# A nanobody against ACYPI005005, one change after another

The surface that this nanobody covers on ACYPI005005 is built from several helices and their adjoining loops. It includes an acidic stretch, exposed hydrophobic side chains and backbone groups available for hydrogen bonding. Nothing here rests on measurement: every structure and every outcome is computed.

Target sequence: MCKMETETMTFTDMVHDRHKLKQPTKVLLTLSNVLLPKEKITSTPSMLDGLDFETEVDLRIVGCEWIQTAGILLKLPQVAMATGQVLFQRFYYTKSFVRHPMEITAMACTCLASKVEESPRRIRDVINVYHHIRQVLNQKIDYAIGT

Starting nanobody: AVQLQASGGGFVQPGGSLRLSCAASGFIFQYSTIGWFRQAPGKEREFVSAIQWGDGSTYYADSVKGRFTISRDNSKNTVYLQMNSLRAEDTATYYCARARLIRTYAPQTEEQVRVWGQGTQVTVSS

Structure prediction before any mutation:
Amino acid sequence: MCKMETETMTFTDMVHDRHKLKQPTKVLLTLSNVLLPKEKITSTPSMLDGLDFETEVDLRIVGCEWIQTAGILLKLPQVAMATGQVLFQRFYYTKSFVRHPMEITAMACTCLASKVEESPRRIRDVINVYHHIRQVLNQKIDYAIGT
Amino acid sequence: AVQLQASGGGFVQPGGSLRLSCAASGFIFQYSTIGWFRQAPGKEREFVSAIQWGDGSTYYADSVKGRFTISRDNSKNTVYLQMNSLRAEDTATYYCARARLIRTYAPQTEEQVRVWGQGTQVTVSS
Repeated sequence: MCKMETETMTFTDMVHDRHKLKQPTKVLLTLSNVLLPKEKITSTPSMLDGLDFETEVDLRIVGCEWIQTAGILLKLPQVAMATGQVLFQRFYYTKSFVRHPMEITAMACTCLASKVEESPRRIRDVINVYHHIRQVLNQKIDYAIGT
Repeated sequence: AVQLQASGGGFVQPGGSLRLSCAASGFIFQYSTIGWFRQAPGKEREFVSAIQWGDGSTYYADSVKGRFTISRDNSKNTVYLQMNSLRAEDTATYYCARARLIRTYAPQTEEQVRVWGQGTQVTVSS
């Protein structure tokens, strides 16, 4: 079980959802891959918490970019990176970015996807890779401001 | 509705200190990179400092490094700019600003700003 050390989200909840996603459950029963209802697309939990649409779109892009980058650095197969991105997107159709920090969720999705796709990585390695990604971003910002 | 409220400007002698405040809405604050720009009369707005959302990384223009310190207080949804060792060339209207993009960049130009606060005047004179 992938466990994050924060208080905000229990990976027990994600592990329960992982079992539903890994096994053919009622959630997977549609096989239409659960296209979200229009009302969830136009009125997400984040927007109900007051997050503007553009900011939510940016967070979804950044989270998926980080999951892809982390997967490359962890040498995960493409299917694991894709699975992590799907888990991340689906999580935020039912949960709010205001209540569930994006970076913590991205790390959890990377860790869970690696296990689901039979390419497990240790949580410490996932955490270290995400810290590295943050450091590289900070270097780019410093360079841009300095010029 | 105003999302950014800048305050704390005033008149100060060279070598003095001031602290500016930029109050932001609580829900937006968590994912907001907040920056300070300044504009002296007859000049274009220029970048001063920024503090990134997430881990709170800070950035400074070369002209203010070592004298200005940007910080954030999440319990008050406020960003502060502590200005020490003030000089006459620091005289300007100071604006707080919220960056347009979350993902990669502190705002360096006016085009990278999504929301401007009202200005607060800082005057450094003998």

Residues are numbered sequentially along each chain, without an antibody numbering scheme. Each round makes one or more replacements in the current lead, the best design so far, and is judged against it.

## CDR2 and the helices facing it

Round 1 tests Y59→W, and predicted binding becomes far worse. In the starting design, the binder's Y59 hydrogen bonds to target N138 and rests against I141, D142 and I145. With tryptophan, the model cannot place the binder reliably. The larger ring, which also lacks tyrosine's hydroxyl, may fit poorly against this helix. The starting design remains the current lead.

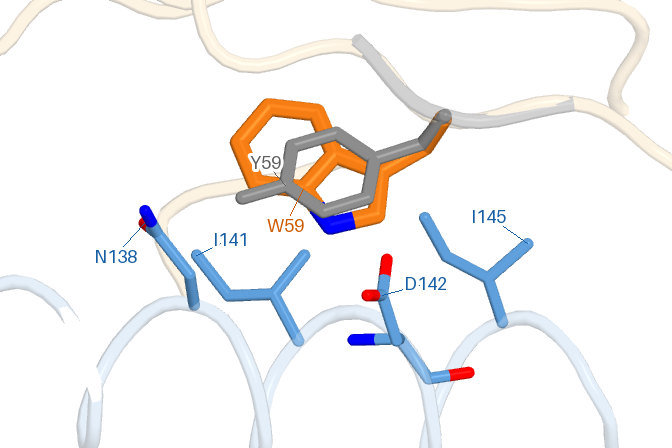
Y59→W is laid onto the earlier pose beside target N138, I141, D142 and I145, with the old side chain gray, the new one orange and target residues blue. In every panel, a dashed line is a polar contact in that particular model; the text follows the consensus of the predictions, so the two can differ.

In round 2, D55→F probably raises affinity, according to the model. The binder's aspartate hydrogen bonds to target N138, whereas the phenylalanine lies against target W66, E103 and R134. Even charged residues such as glutamate and arginine have hydrocarbon stretches that a ring can cover, and this burial plausibly outweighs the lost hydrogen bond. F55 is carried forward.

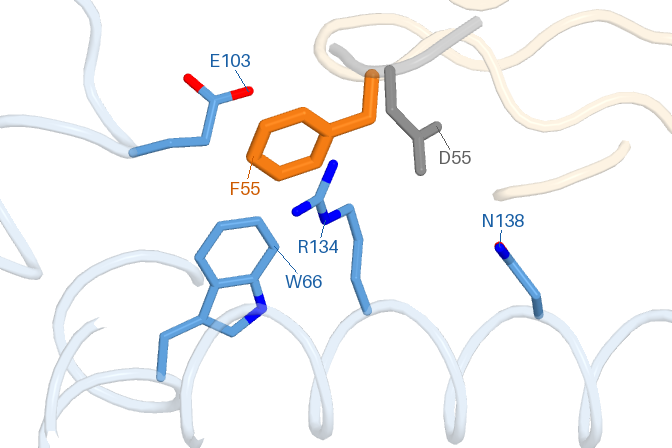
D55→F is shown with target W66, E103, R134 and N138.

The G54→D form, in round 3, is expected to grip the target about as tightly as the current lead. The binder's glycine only grazes target E103, and aspartate finds no lasting partner. The binder shifts, losing contact between its Y31 and target M102 and between its F55 and target E103. In exchange, binder Y31 reaches target L51, binder L101 meets target T55, and binder R100 forms a salt bridge with target D58. Gains and losses seem to cancel, and G54 stays.

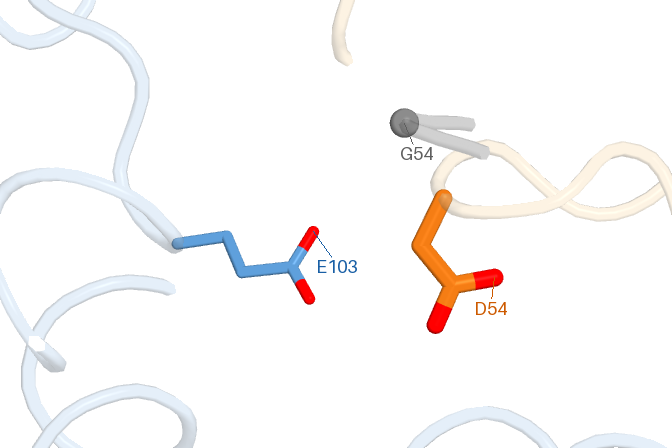
G54→D is shown beside target E103.

## CDR1 and CDR3 at the central surface

Round 4 scores Y31→I, and the computed verdict is strongly detrimental. The binder's Y31, in CDR1, nestles against target L59, F97 and M102 and hydrogen bonds to the backbone of F97 and M102. The isoleucine variant has no dependable docking arrangement. Isoleucine is hydrophobic but is shorter and has no hydroxyl, which suggests that a greasy side chain alone is not enough here. Y31 is retained.

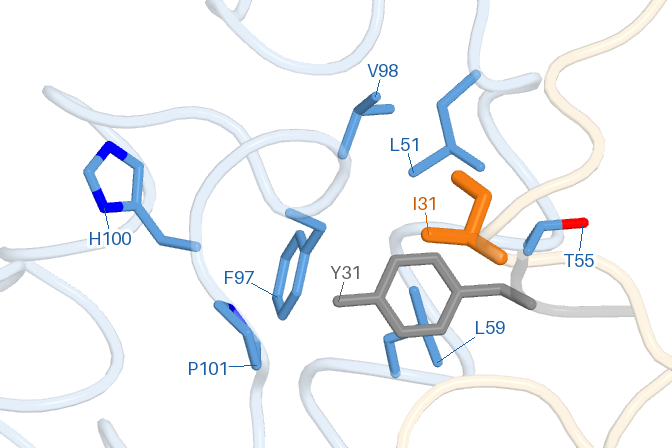
Y31→I is shown among target residues including L51, L59, F97 and V98.

The L101→N + A106→G variant of round 5 is predicted to bind better. Both positions are in CDR3. The binder's L101 brushes target E54 and D58, and asparagine brushes only D58. Glycine gives up the contact that binder A106 makes with target I145, and binder Y31 stops packing against target M102. These contacts do not explain the gain. A polar residue may suit the acidic surroundings better than leucine, but neither replacement is tested alone. Both enter the current lead.

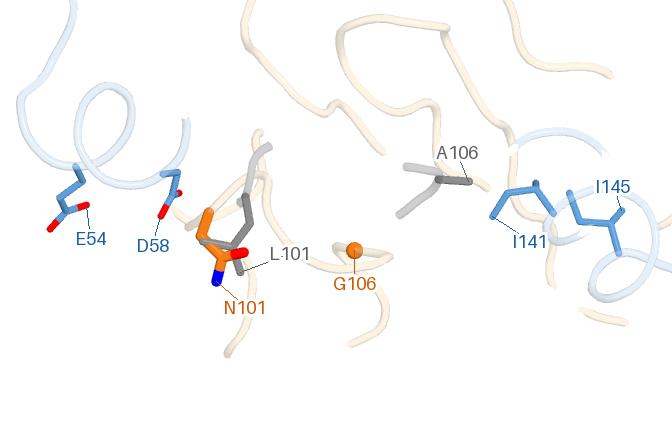
L101→N + A106→G is shown with target E54, D58, I141 and I145.

## Around the rim of the site

Round 6 brings I28→L + Y59→M, which the model classes as strongly affinity-reducing. In CDR1, leucine keeps isoleucine's contacts with target L51 and V98 but loses G50. In CDR2, the binder's Y59 now lies against target A144 and I145, and methionine keeps only I145. Losing the ring is a plausible cause, given round 1, although either replacement could be responsible. Neither is kept.

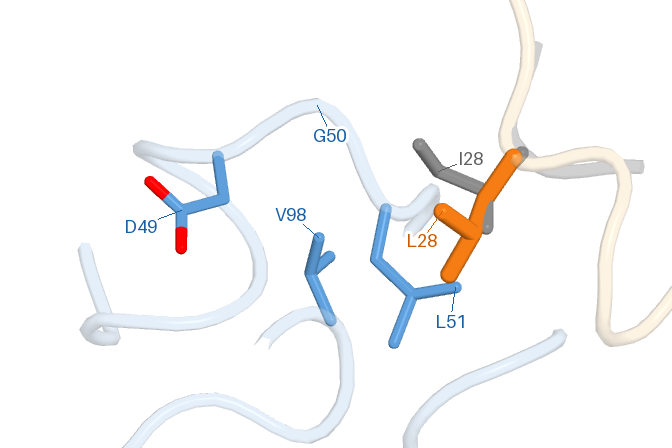
I28→L is shown with target D49, G50, L51 and V98.

Round 7 examines Q108→L, and predicted binding holds about level. Neither side chain at this CDR3 position touches the target consistently. Elsewhere, binder W53 and F55 gain contacts with target E103, and binder Y59 trades packing against target I145 for a hydrogen bond to N138. The salt bridge from binder R98 to target D52 disappears, as does the backbone hydrogen bond from binder I102 to target D58. With no clear net benefit, Q108 stays.

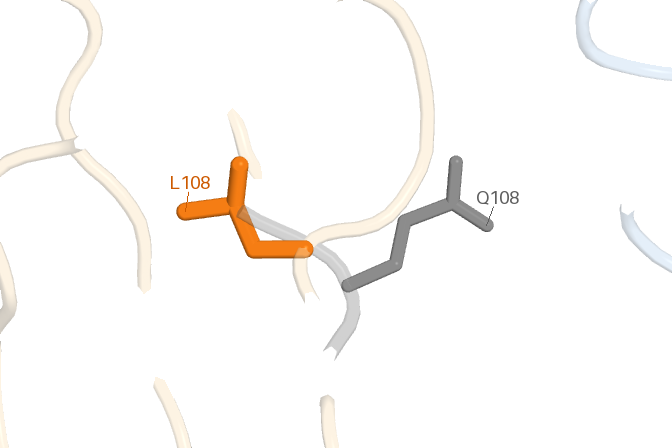
Q108→L is shown with the old binder laid onto the new pose and no target residue close enough to draw.

Per the model, T58→V in round 8 probably leaves affinity much as it is. The binder's T58, in CDR2, only skims target I141, and the similarly shaped valine makes no persistent contact. The threonine hydroxyl appears to contribute little to the interface. The current lead is unchanged.

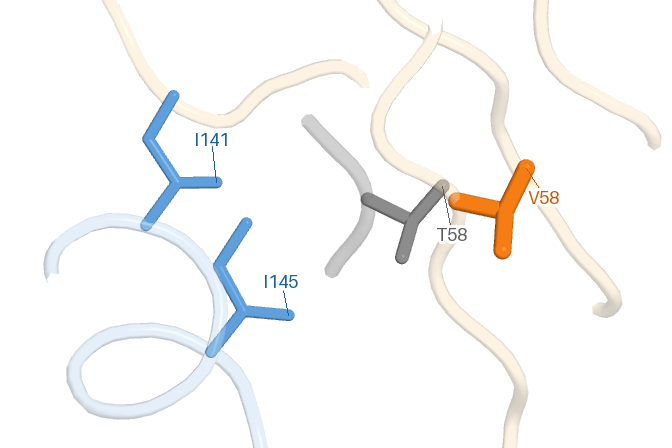
T58→V is shown near target I141 and I145.

In round 9, the F29→V form is predicted to hold the target more tightly. Neither residue at this CDR1 position makes a stable target contact, so the effect is presumably indirect, perhaps through how the loop settles around a smaller side chain. Binder Y31 regains its packing against target M102, and binder Y59 its hydrogen bond to target N138. Some contacts are lost, between binder I28 and target V98 and between CDR3 and target D58. V29 joins the current lead.

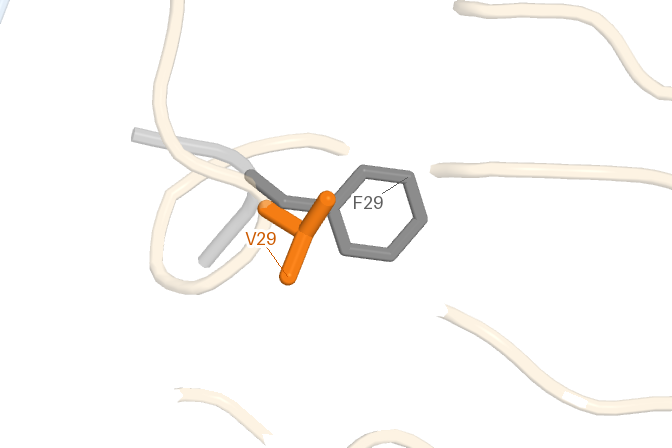
F29→V is shown with no target residue near enough to draw.

## The CDR2 turn

Round 10 evaluates Q52→K + G56→E, and the predicted effect is detrimental. Lysine at binder position 52 leans on target I141 just as glutamine does, and glutamate at 56, like glycine, scarcely reaches target R134. Binder F55 and Y105 even gain contacts, with target W66 and A144 respectively, so the contacts do not account for the decline. One possibility is that the new charges lose some hydration without earning a salt bridge to the target. The pair is dropped.

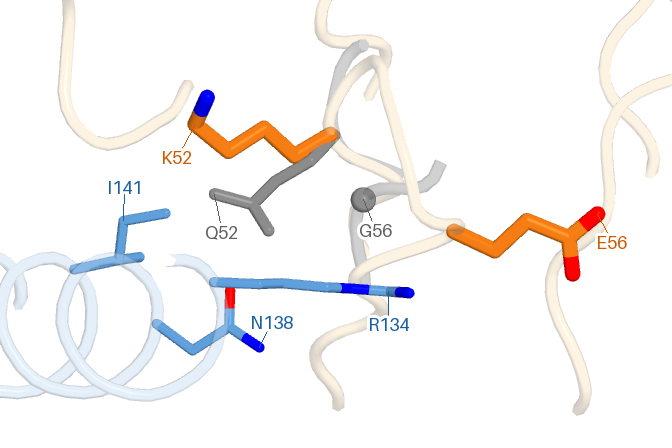
Q52→K + G56→E is shown with target R134, N138 and I141.

The F55→D variant of round 11 is expected to bind far worse. In the current lead, binder F55 covers target E103 and I104, and its backbone hydrogen bonds to E103. Aspartate manages only a glancing contact with target N138. Binder Y31 also loses packing against target L51 and M102, and binder W53 against target L59, which a new salt bridge from binder R114 to target D52 does not offset. This reversal of round 2 again suggests that the site suits a ring better than a short acidic group. F55 stays.

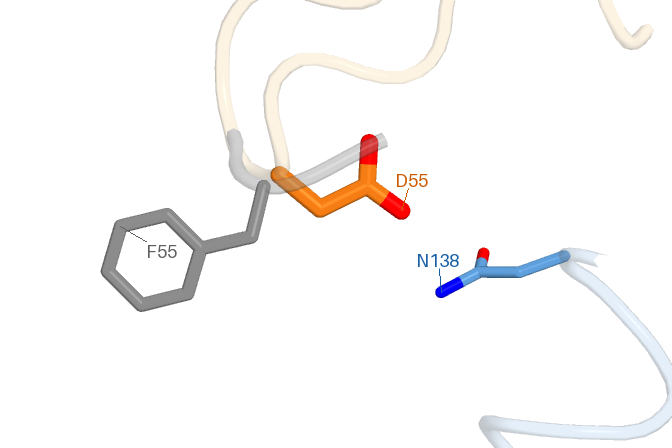
F55→D is shown near target N138, with the old binder laid onto the new pose.

Round 12 introduces G54→N, computed to be strongly affinity-reducing. Asparagine loses glycine's slight touch on target E103, and the binder shifts. Its W53 leaves target L59 and M102, and its Y31 leaves target L51, although its R114 gains a salt bridge with target D52. Both side chains tried at position 54 move the pose, so glycine may allow a turn shape that other residues disturb. The shift in round 3, on an earlier lead, seems to have been better compensated. G54 is retained.

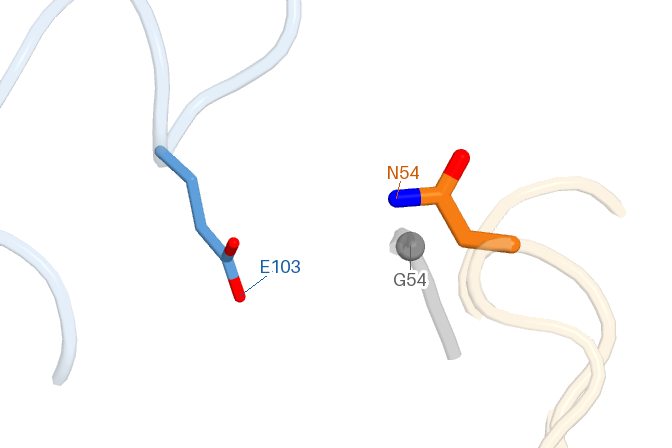
G54→N is shown beside target E103.

## CDR3 and the two ends of the site

Round 13 applies Q108→L to the current lead, and this time predicted binding worsens sharply. The binder's Q108 now rests against target I145, and the leucine variant yields no trustworthy pose. The leads used here and in round 7 differ only by F29→V. A reasonable inference is that Q108 matters once the pose brings it against the target, so tolerance of a replacement need not transfer between backgrounds. Q108 stays.

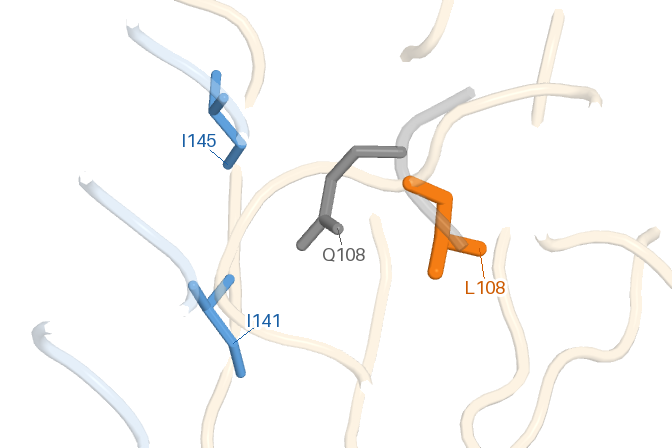
Q108→L is laid onto the earlier pose beside target I141 and I145.

In round 14, R98→H probably lowers affinity greatly, by the model's account. The binder's R98, at the base of CDR3, forms a salt bridge with target D52, and with histidine no convincing complex emerges. Histidine is shorter and mostly uncharged at neutral pH, so it likely lacks both the reach and the charge for this pairing. R98 is kept.

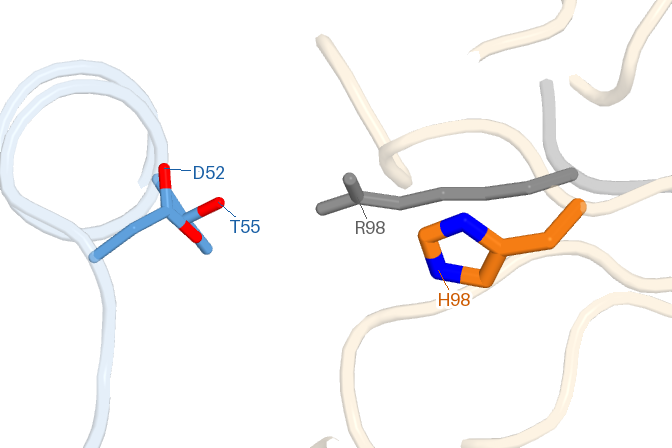
R98→H is shown with target D52 and T55.

## CDR1 and its neighbouring loops

The F27→V + F55→V form, in round 15, is modelled as gripping far less tightly. The binder's F27 lightly touches target G50 and D52, and valine keeps only the touch on D52. At binder position 55, valine sits against target R134 and N138 instead of E103 and I104, and binder Y59 loses its hydrogen bond to N138. Rounds 2 and 11 make position 55 a suspect, but a contribution from position 27 cannot be excluded. Both phenylalanines stay.

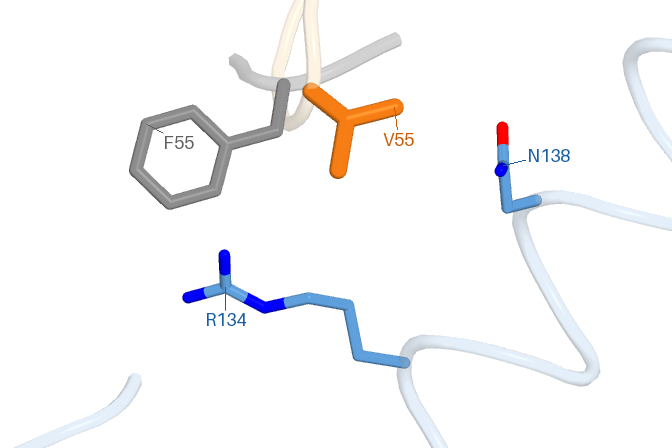
F55→V is shown with target R134 and N138, with the old binder laid onto the new pose.

Round 16 assesses Q30→I, and the computed verdict is unfavourable. The binder's Q30 lies against target V98 and hydrogen bonds to its backbone. Isoleucine has no side-chain group for that bond and makes no lasting contact. Binder I28 picks up target V98, while binder W53 loses target L59. This loop edge seems to prefer a polar partner, and Q30 remains.

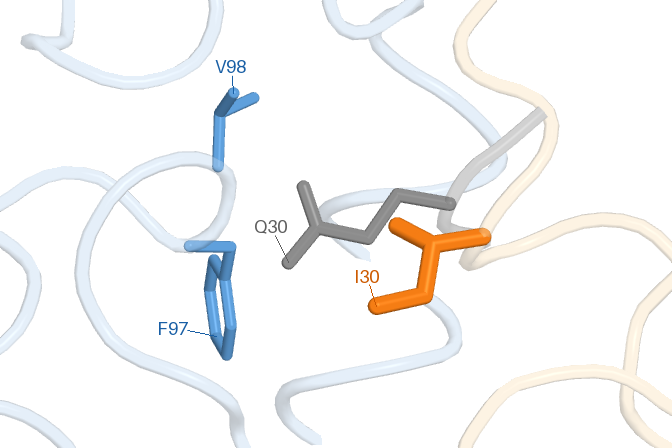
Q30→I is shown with target F97 and V98.

The Y31→W + Y105→V variant of round 17 is predicted to bind far worse. Tryptophan still meets target L51 and L59 but loses both the packing and the backbone hydrogen bonds at F97 and M102. In CDR3, binder Y105 spans target L137, K140 and I141, whereas valine touches I141 and A144. Binder F55 also stops packing against target E103, and binder Y59 loses its bond to target N138. The blame cannot be divided, though the losses at position 31 agree with round 4. Neither replacement is kept.

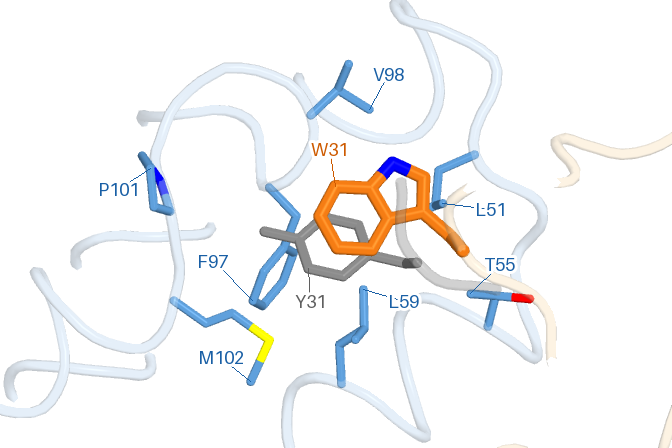
Y31→W is shown among target residues including L51, L59, F97 and M102.

## The whole interface

The best design is the lead from round 9, carrying F29→V + D55→F + L101→N + A106→G. It is predicted to bind far better than the start, and its interface is modelled with confidence.

Final nanobody: AVQLQASGGGFVQPGGSLRLSCAASGFIVQYSTIGWFRQAPGKEREFVSAIQWGFGSTYYADSVKGRFTISRDNSKNTVYLQMNSLRAEDTATYYCARARNIRTYGPQTEEQVRVWGQGTQVTVSS

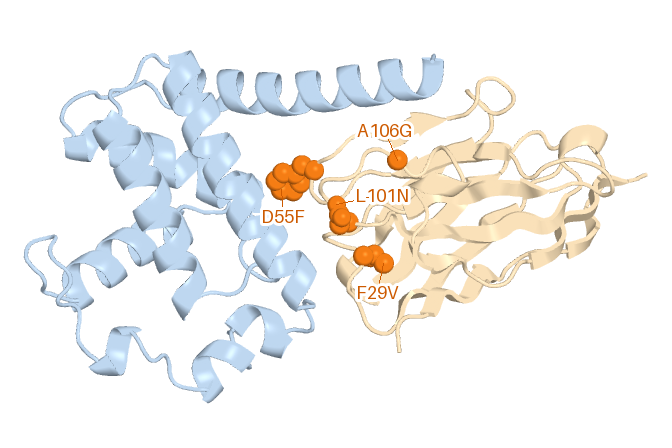
The whole final complex is shown with the target pale blue, the binder pale orange and the side chains that differ from the start as orange spheres.

The predictions favor an aromatic centre supported by hydrogen bonds. Tyrosine at binder position 31 covers target L51, L59, F97 and M102 while bonding to the target backbone, and glutamine at 30 bonds to the backbone of target V98. In CDR2, phenylalanine at 55 suits target E103 and I104, and tyrosine at 59 suits target N138 and I141. Binder W53, I102 and Y105 add hydrophobic packing, though none is varied alone.

Along the acidic stretch, the predictions favor long, positive side chains. Binder R98, R103 and R114 pair with target D52, D58 and E54 respectively, with only R98 tested directly. They also favor valine at binder position 29, N101 and G106 as a pair, and keeping G54 and Q108 in this background.

The changes they disfavor include replacing the interface tyrosines, even with a larger ring, putting aspartate at 55, swapping the contacting glutamines at 30 and 108 for hydrophobic residues, shortening and neutralizing R98, and adding charges at 52 and 56 together. A replacement that looks harmless on one lead deserves a fresh prediction on the next.